# Shaping a minibinder against a RelE/ParE family toxin

The target is a RelE/ParE family toxin from a type II toxin-antitoxin system. Its binding site pairs a positively charged helical surface with a neighboring proline-containing patch.

Target sequence: MIKNFADTETERLFATGKSRRLPPDILRRVVKRLTQLDAATMVEDLRIPPSNRLEPLGGNRSGQWSVRINDQWRLCFRFVGGDALDVEIVDYH

Starting 64-residue binder: MTPEEKEALRKELKRLGNALNNYLVAFEYAEEDGKEDSPETIHNKEGFKALKAVYERVLAIYLQ

Predicted structure:
Amino acid sequence: MIKNFADTETERLFATGKSRRLPPDILRRVVKRLTQLDAATMVEDLRIPPSNRLEPLGGNRSGQWSVRINDQWRLCFRFVGGDALDVEIVDYH
Amino acid sequence: MTPEEKEALRKELKRLGNALNNYLVAFEYAEEDGKEDSPETIHNKEGFKALKAVYERVLAIYLQ
């Protein structure tokens, strides 16, 4: 279950389906990814299907995970005790 | 079957169902991207079929 977000825009996107920062044409995809994250009970649930590209992150984001939204955007989060924390939409290039 | 074992199967059925739904979302994205016939989508369809077969076997045990 998602318990909190790294920023208020991601929180508003999950609550309303709207965002000022993200391209409008990906918003439905992002909401579906957030819904999948909210339904997960362990991080490995997100490895299926493999096209999600569940990956542990390193460096500045050590202790976080990411899943793919598209070629440009990823969903980043911590996963602790069945809950997702610090959920954030990140531009990846 | 003990109540504990039946509850464990119920939880596993929920996890399997969520995984099947994740496949359905991936198929929706592939359709939006014009990739319904891509190798990745074909592979995911095979994965979905295999996972669905597992789900059905676990369901059959649960209903006994």

Initially, the binder's first helix sets E28, E32 and D33 against target R28, R29 and K32, rests Y23 on target I48 and P49, and pairs R15 with target D45. All structures and binding outcomes here are computed predictions, not laboratory measurements. Each variant is made from and compared with the baseline, the best design so far.

## N18S

Is N18S predicted to improve on the baseline or fall behind?

Result: Neither; it performs on par. Binder N18, in the first helix, only grazes target A39, and serine has no steady partner. Contacts shift elsewhere without net benefit, so the baseline stays.

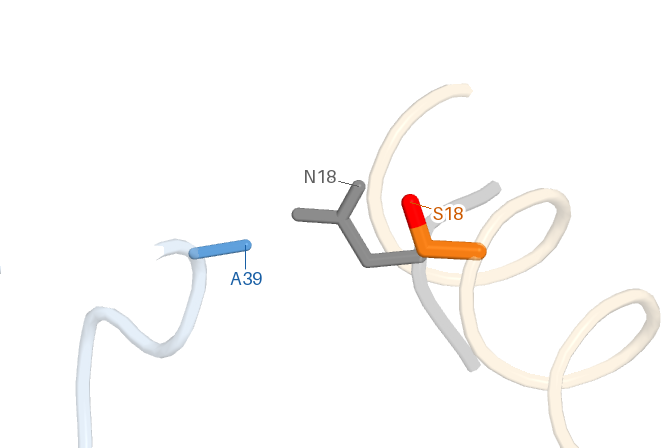
N18S beside target A39, with the old side chain gray, the new one orange and the target blue. Each close-up shows one of several predicted models, with close polar atoms joined by dashes; the description keeps to bonds found in a majority of the models.

## D37H

Would you expect D37H to strengthen, weaken or preserve binding?

Result: It preserves binding, by this prediction. Neither side chain makes steady target contact from this binder loop, and the swap is not kept.

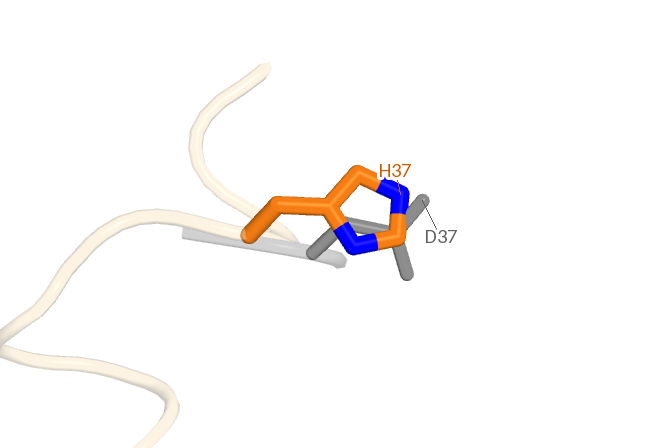
D37H, with no target residue near enough to draw.

## D33E

Does D33E gain or lose affinity?

Result: It loses predicted affinity. Binder D33 forms a salt bridge with target R29, whereas the variant cannot be placed reliably. Glutamate keeps the charge but adds a carbon, suggesting that reach matters here.

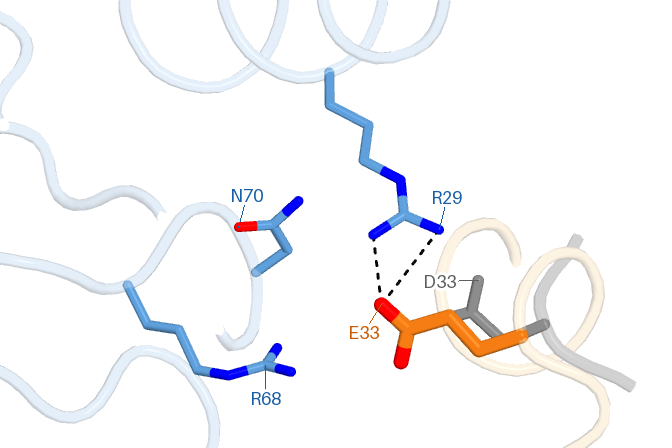
D33E with target R29, R68 and N70.

## N44H

Could N44H boost binding?

Result: Yes, predicted binding improves. In the binder's second helix, N44 only brushes target P49, P50 and S51, while histidine packs against the latter two. Its ring probably covers this patch better. Binder Y29 also gains packing on target R28, although N22, E28 and Y29 lose polar contacts. N44H joins the baseline.

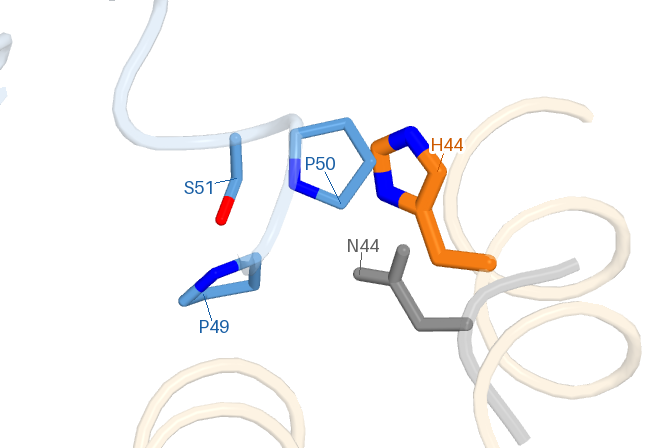
N44H with target P49, P50 and S51.

## R15Q

Is binding impaired by R15Q?

Result: Yes, severely, in the prediction. Binder R15 hydrogen-bonds to target T41 and lies against M42; with glutamine, no convincing complex emerges. Arginine's length and its charge near target D45 may both matter.

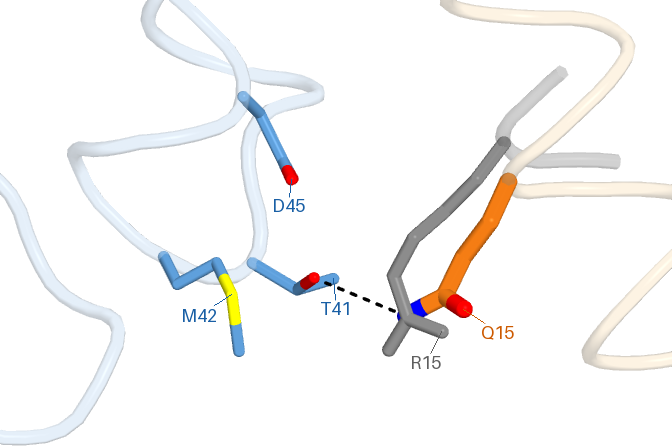
R15Q with target T41, M42 and D45.

## E28G

Is E28G an improvement or a regression?

Result: A large predicted regression, with no dependable binding arrangement. Binder E28 scarcely reaches target R28 in this baseline, so lost contact explains little. Flexible glycine may destabilize the first helix.

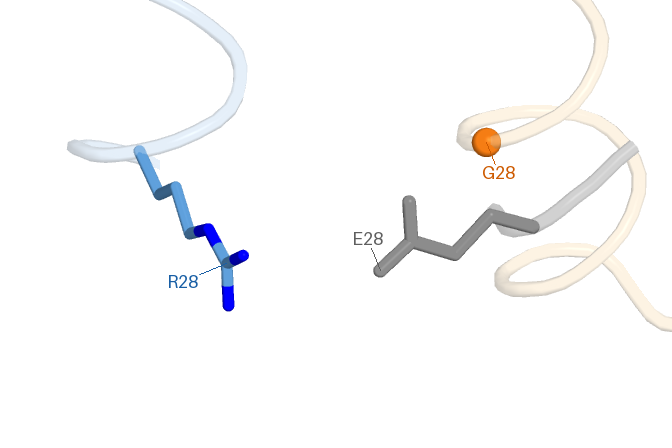
E28G beside target R28.

## L51P

What is your estimate for L51P: stronger, weaker or unchanged binding?

Result: Much weaker, by this prediction. Binder L51 has no steady target contact, yet the variant cannot be positioned confidently. Proline lacks a backbone hydrogen-bond donor and probably disrupts the second helix.

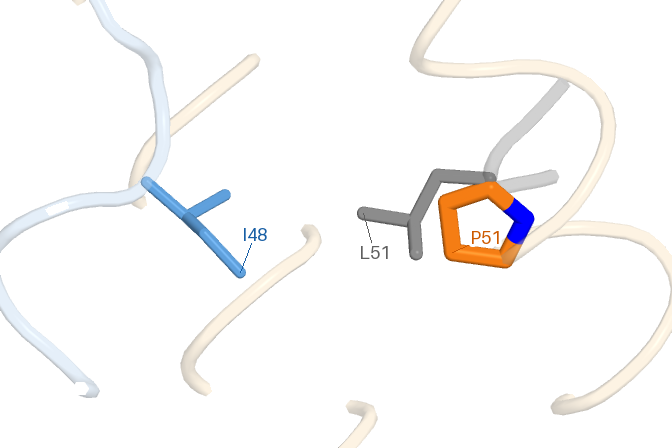
L51P near target I48.

## R15Y

Does affinity rise or fall with R15Y?

Result: Predicted affinity falls sharply. Arginine's contacts with target T41 and M42 give way to an uncertain complex. As with glutamine, a long, positive side chain seems hard to replace.

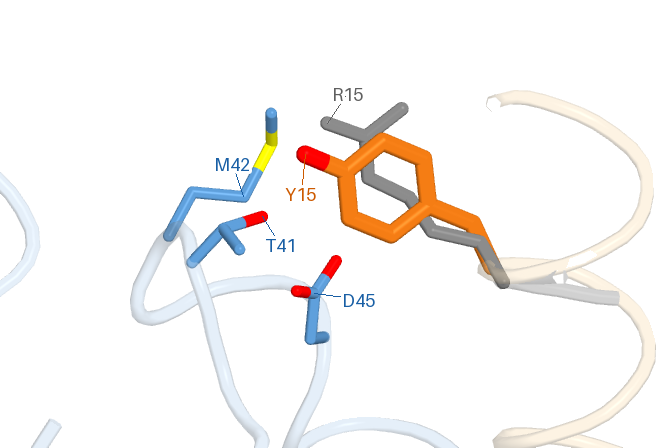
R15Y overlaid on the earlier pose, with target T41, M42 and D45.

## K35F

Could K35F tighten binding?

Result: No, predicted binding is greatly reduced, with no reliable placement. Binder K35 sits in a loop without a steady target partner, so the contacts leave this loss unexplained.

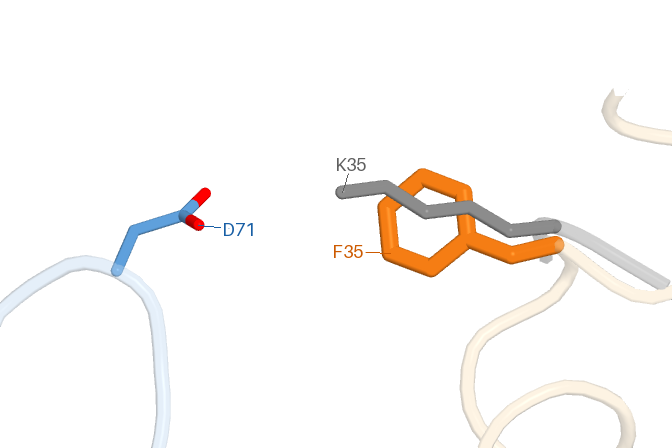
K35F overlaid on the earlier pose, near target D71.

## N21S

Does N21S impair binding?

Result: Not at all; predicted binding is enhanced. Neither residue steadily touches the target from this first-helix position. Elsewhere, binder Y29 and H44 lose packing on target R28 and S51, respectively, so contacts do not explain the gain. The baseline becomes N21S/N44H.

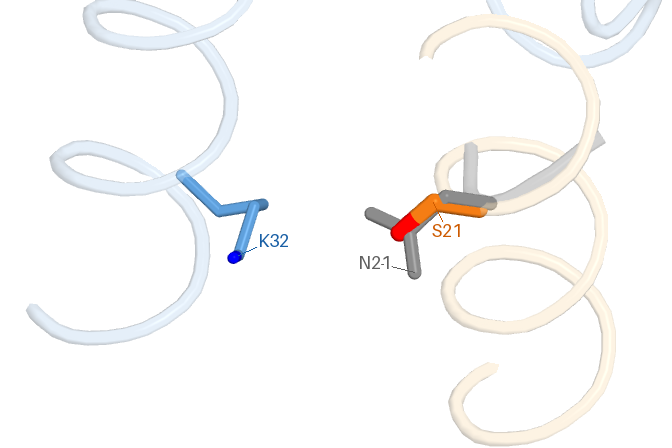
N21S near target K32.

## Y29K

Is Y29K a step forward or back?

Result: A large step back in predicted binding. Binder Y29, in the first helix, rests against target R29; lysine yields no trustworthy complex. The target's surrounding positive charges probably repel it.

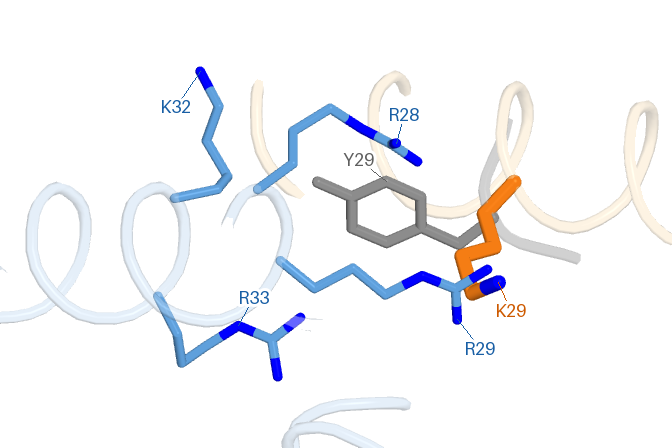
Y29K overlaid on the earlier pose, with target R28, R29, K32 and R33.

## H44N

Should H44N strengthen, weaken or preserve binding?

Result: It weakens binding, by this prediction. Restoring asparagine trades packing on target P50 for a hydrogen bond to S51. Binder E40 gains packing, but N22, V25 and A26 lose some. The ring again appears the better fit, and H44 stays.

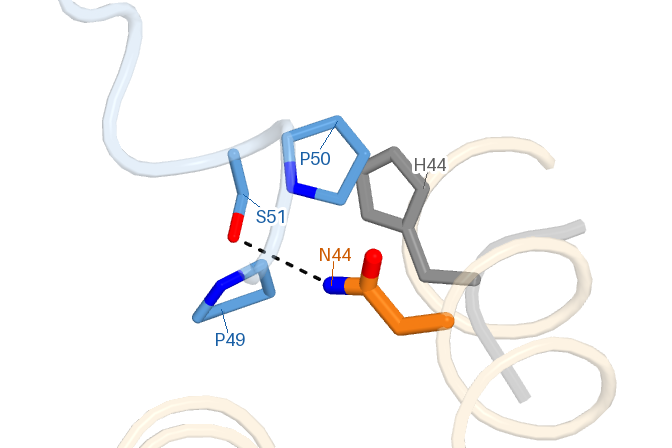
H44N with target P49, P50 and S51.

## Y29E

Does the Y29E variant gain or lose affinity?

Result: It gains a great deal of predicted affinity. Glutamate keeps tyrosine's packing against target R29 and adds a salt bridge to target R33. Given lysine's opposite effect, charge complementarity is the likely reason. Binder H44 also gains packing on target P49 and a hydrogen bond to the target's S51 backbone. The baseline becomes N21S/Y29E/N44H.

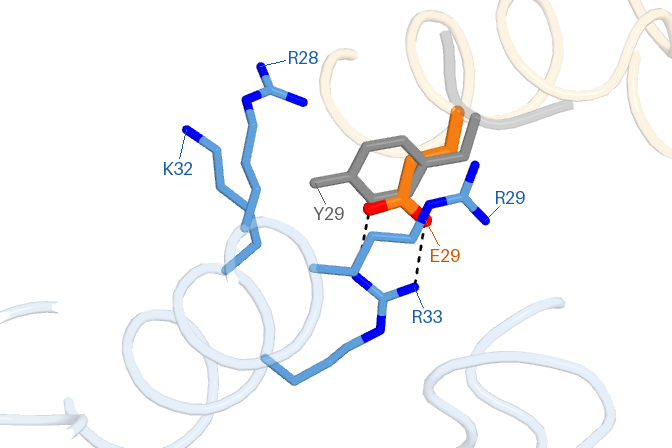
Y29E with target R28, R29, K32 and R33.

## N22E

Might N22E boost binding?

Result: No, predicted binding drops steeply. Binder N22, in the first helix, leans on target Q36. Glutamate hydrogen-bonds to that residue, forms a salt bridge with target K32 and touches P49. However, binder R15 and E28 lose their salt bridges to target D45 and R28. The local gains may pull the wider interface out of alignment.

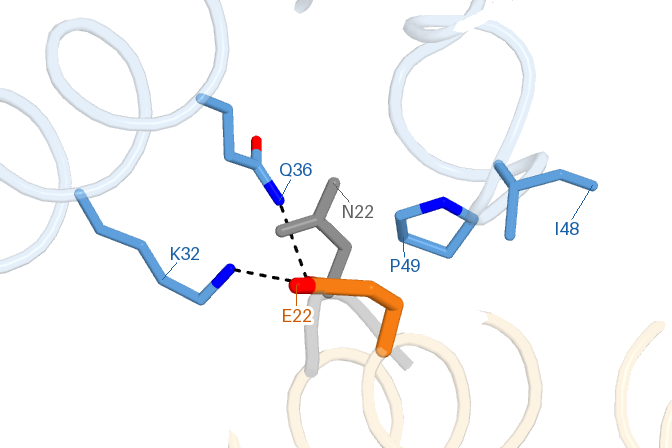
N22E with target K32, Q36, I48 and P49.

## N18W

Does binding suffer with N18W?

Result: Yes, predicted binding suffers badly. Where the binder's asparagine only skims target A39, tryptophan presses on both Q36 and A39. Since small, polar serine is tolerated, hydrophobic bulk may fit poorly despite the added contact.

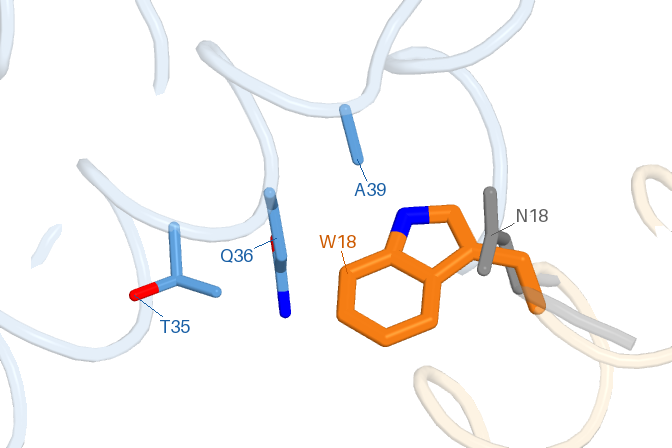
N18W with target T35, Q36 and A39.

## A26L

Does A26L improve on the baseline or regress?

Result: It regresses markedly in the prediction. Binder A26, in the first helix, sits against target P49, and leucine also reaches S51. But binder E40 loses its contacts with target S51 and R53, and binder H44 leaves target P49. Leucine probably crowds out the second helix.

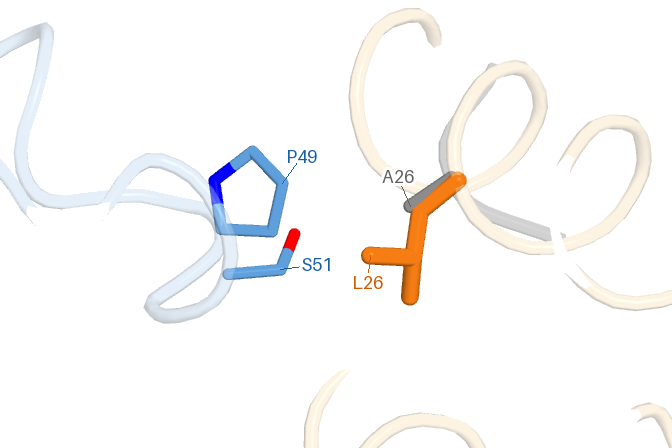
A26L with target P49 and S51.

## E40T

Do you expect stronger, weaker or similar binding from E40T?

Result: Similar, by this prediction. Binder E40, in the second helix, packs against target S51 and forms a salt bridge with R53; threonine merely grazes S51. Those contacts appear dispensable, though the baseline keeps E40.

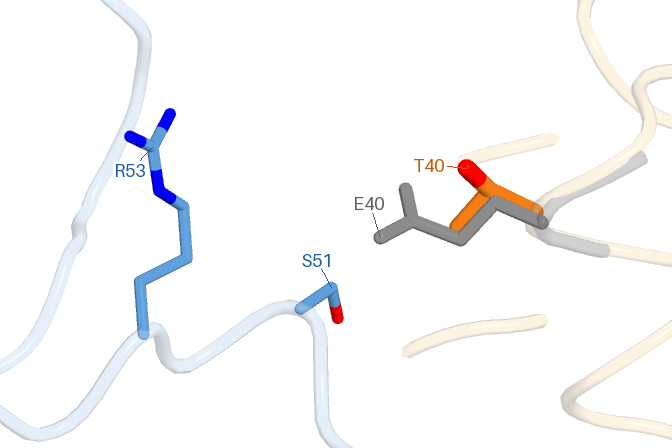
E40T with target S51 and R53.

## A53K

Is affinity gained or lost with A53K?

Result: Neither; predicted affinity is about unchanged. Neither side chain engages the target from this second-helix position, and the baseline stands.

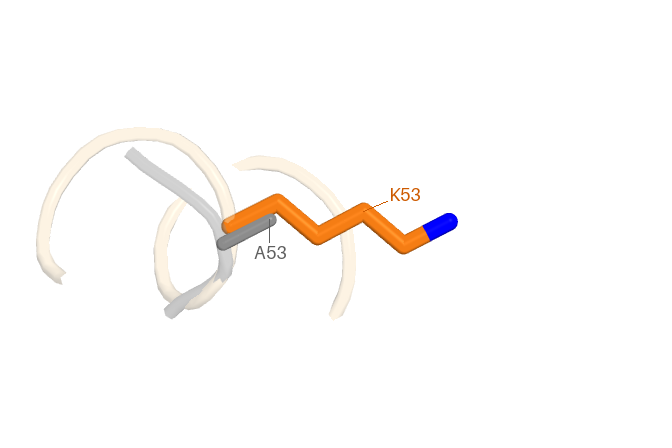
A53K, with no target residue near enough to draw.

## N18I

Could N18I strengthen binding?

Result: No, it reduces predicted binding. Isoleucine packs against target A39, which the binder's asparagine hardly touches. The loss is smaller than with tryptophan, consistent with a penalty that grows with hydrophobic bulk.

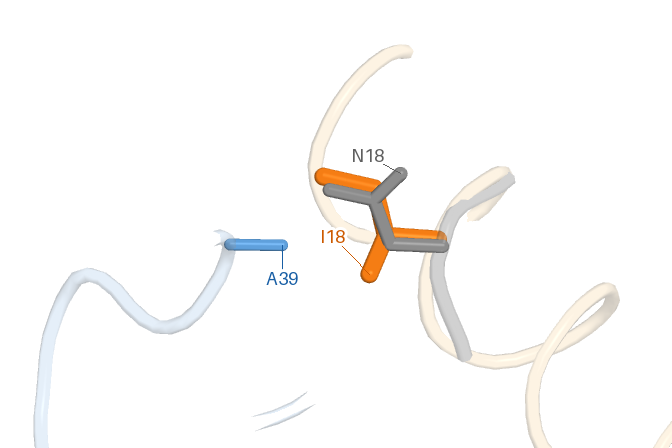
N18I beside target A39.

## What this target wants

The best design is N21S/Y29E/N44H, with a confidently modelled interface and far better predicted binding than the start.

Final sequence: MTPEEKEALRKELKRLGNALSNYLVAFEEAEEDGKEDSPETIHHKEGFKALKAVYERVLAIYLQ

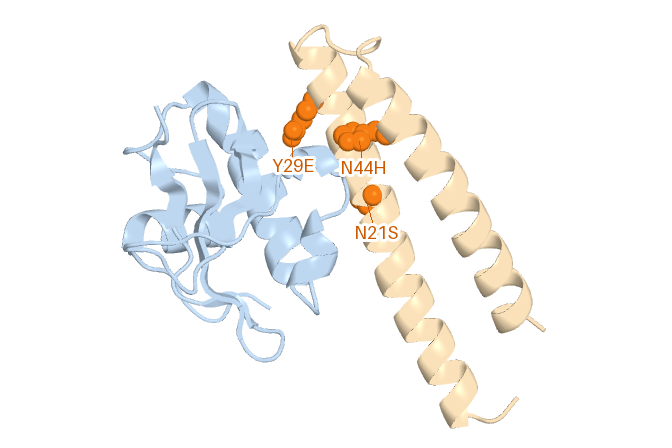
The final complex, with the target pale blue, the binder pale orange and the N21S/Y29E/N44H side chains as orange spheres.

The predictions favor an acidic face on the binder's first helix: E28, E29, E32 and D33 opposite target R28, R29 and R33, with aspartate preferred over glutamate at binder position 33. Further along the interface, they favor arginine at binder position 15, paired with target D45.

Around target I48 to S51, they favor close packing from binder Y23, a small A26 and the H44 ring. Binder N22 and V25 rest on target Q36 and K32. Serine is preferred at binder position 21 for unclear reasons, while positions 37, 40 and 53 tolerate the swaps tried.

In the binder, the predictions advise against positive charge at 29, glutamate at 22, bulky hydrophobic residues at 18 or 26, phenylalanine at 35, and glycine or proline within the helices. An added contact is not enough by itself to improve predicted binding.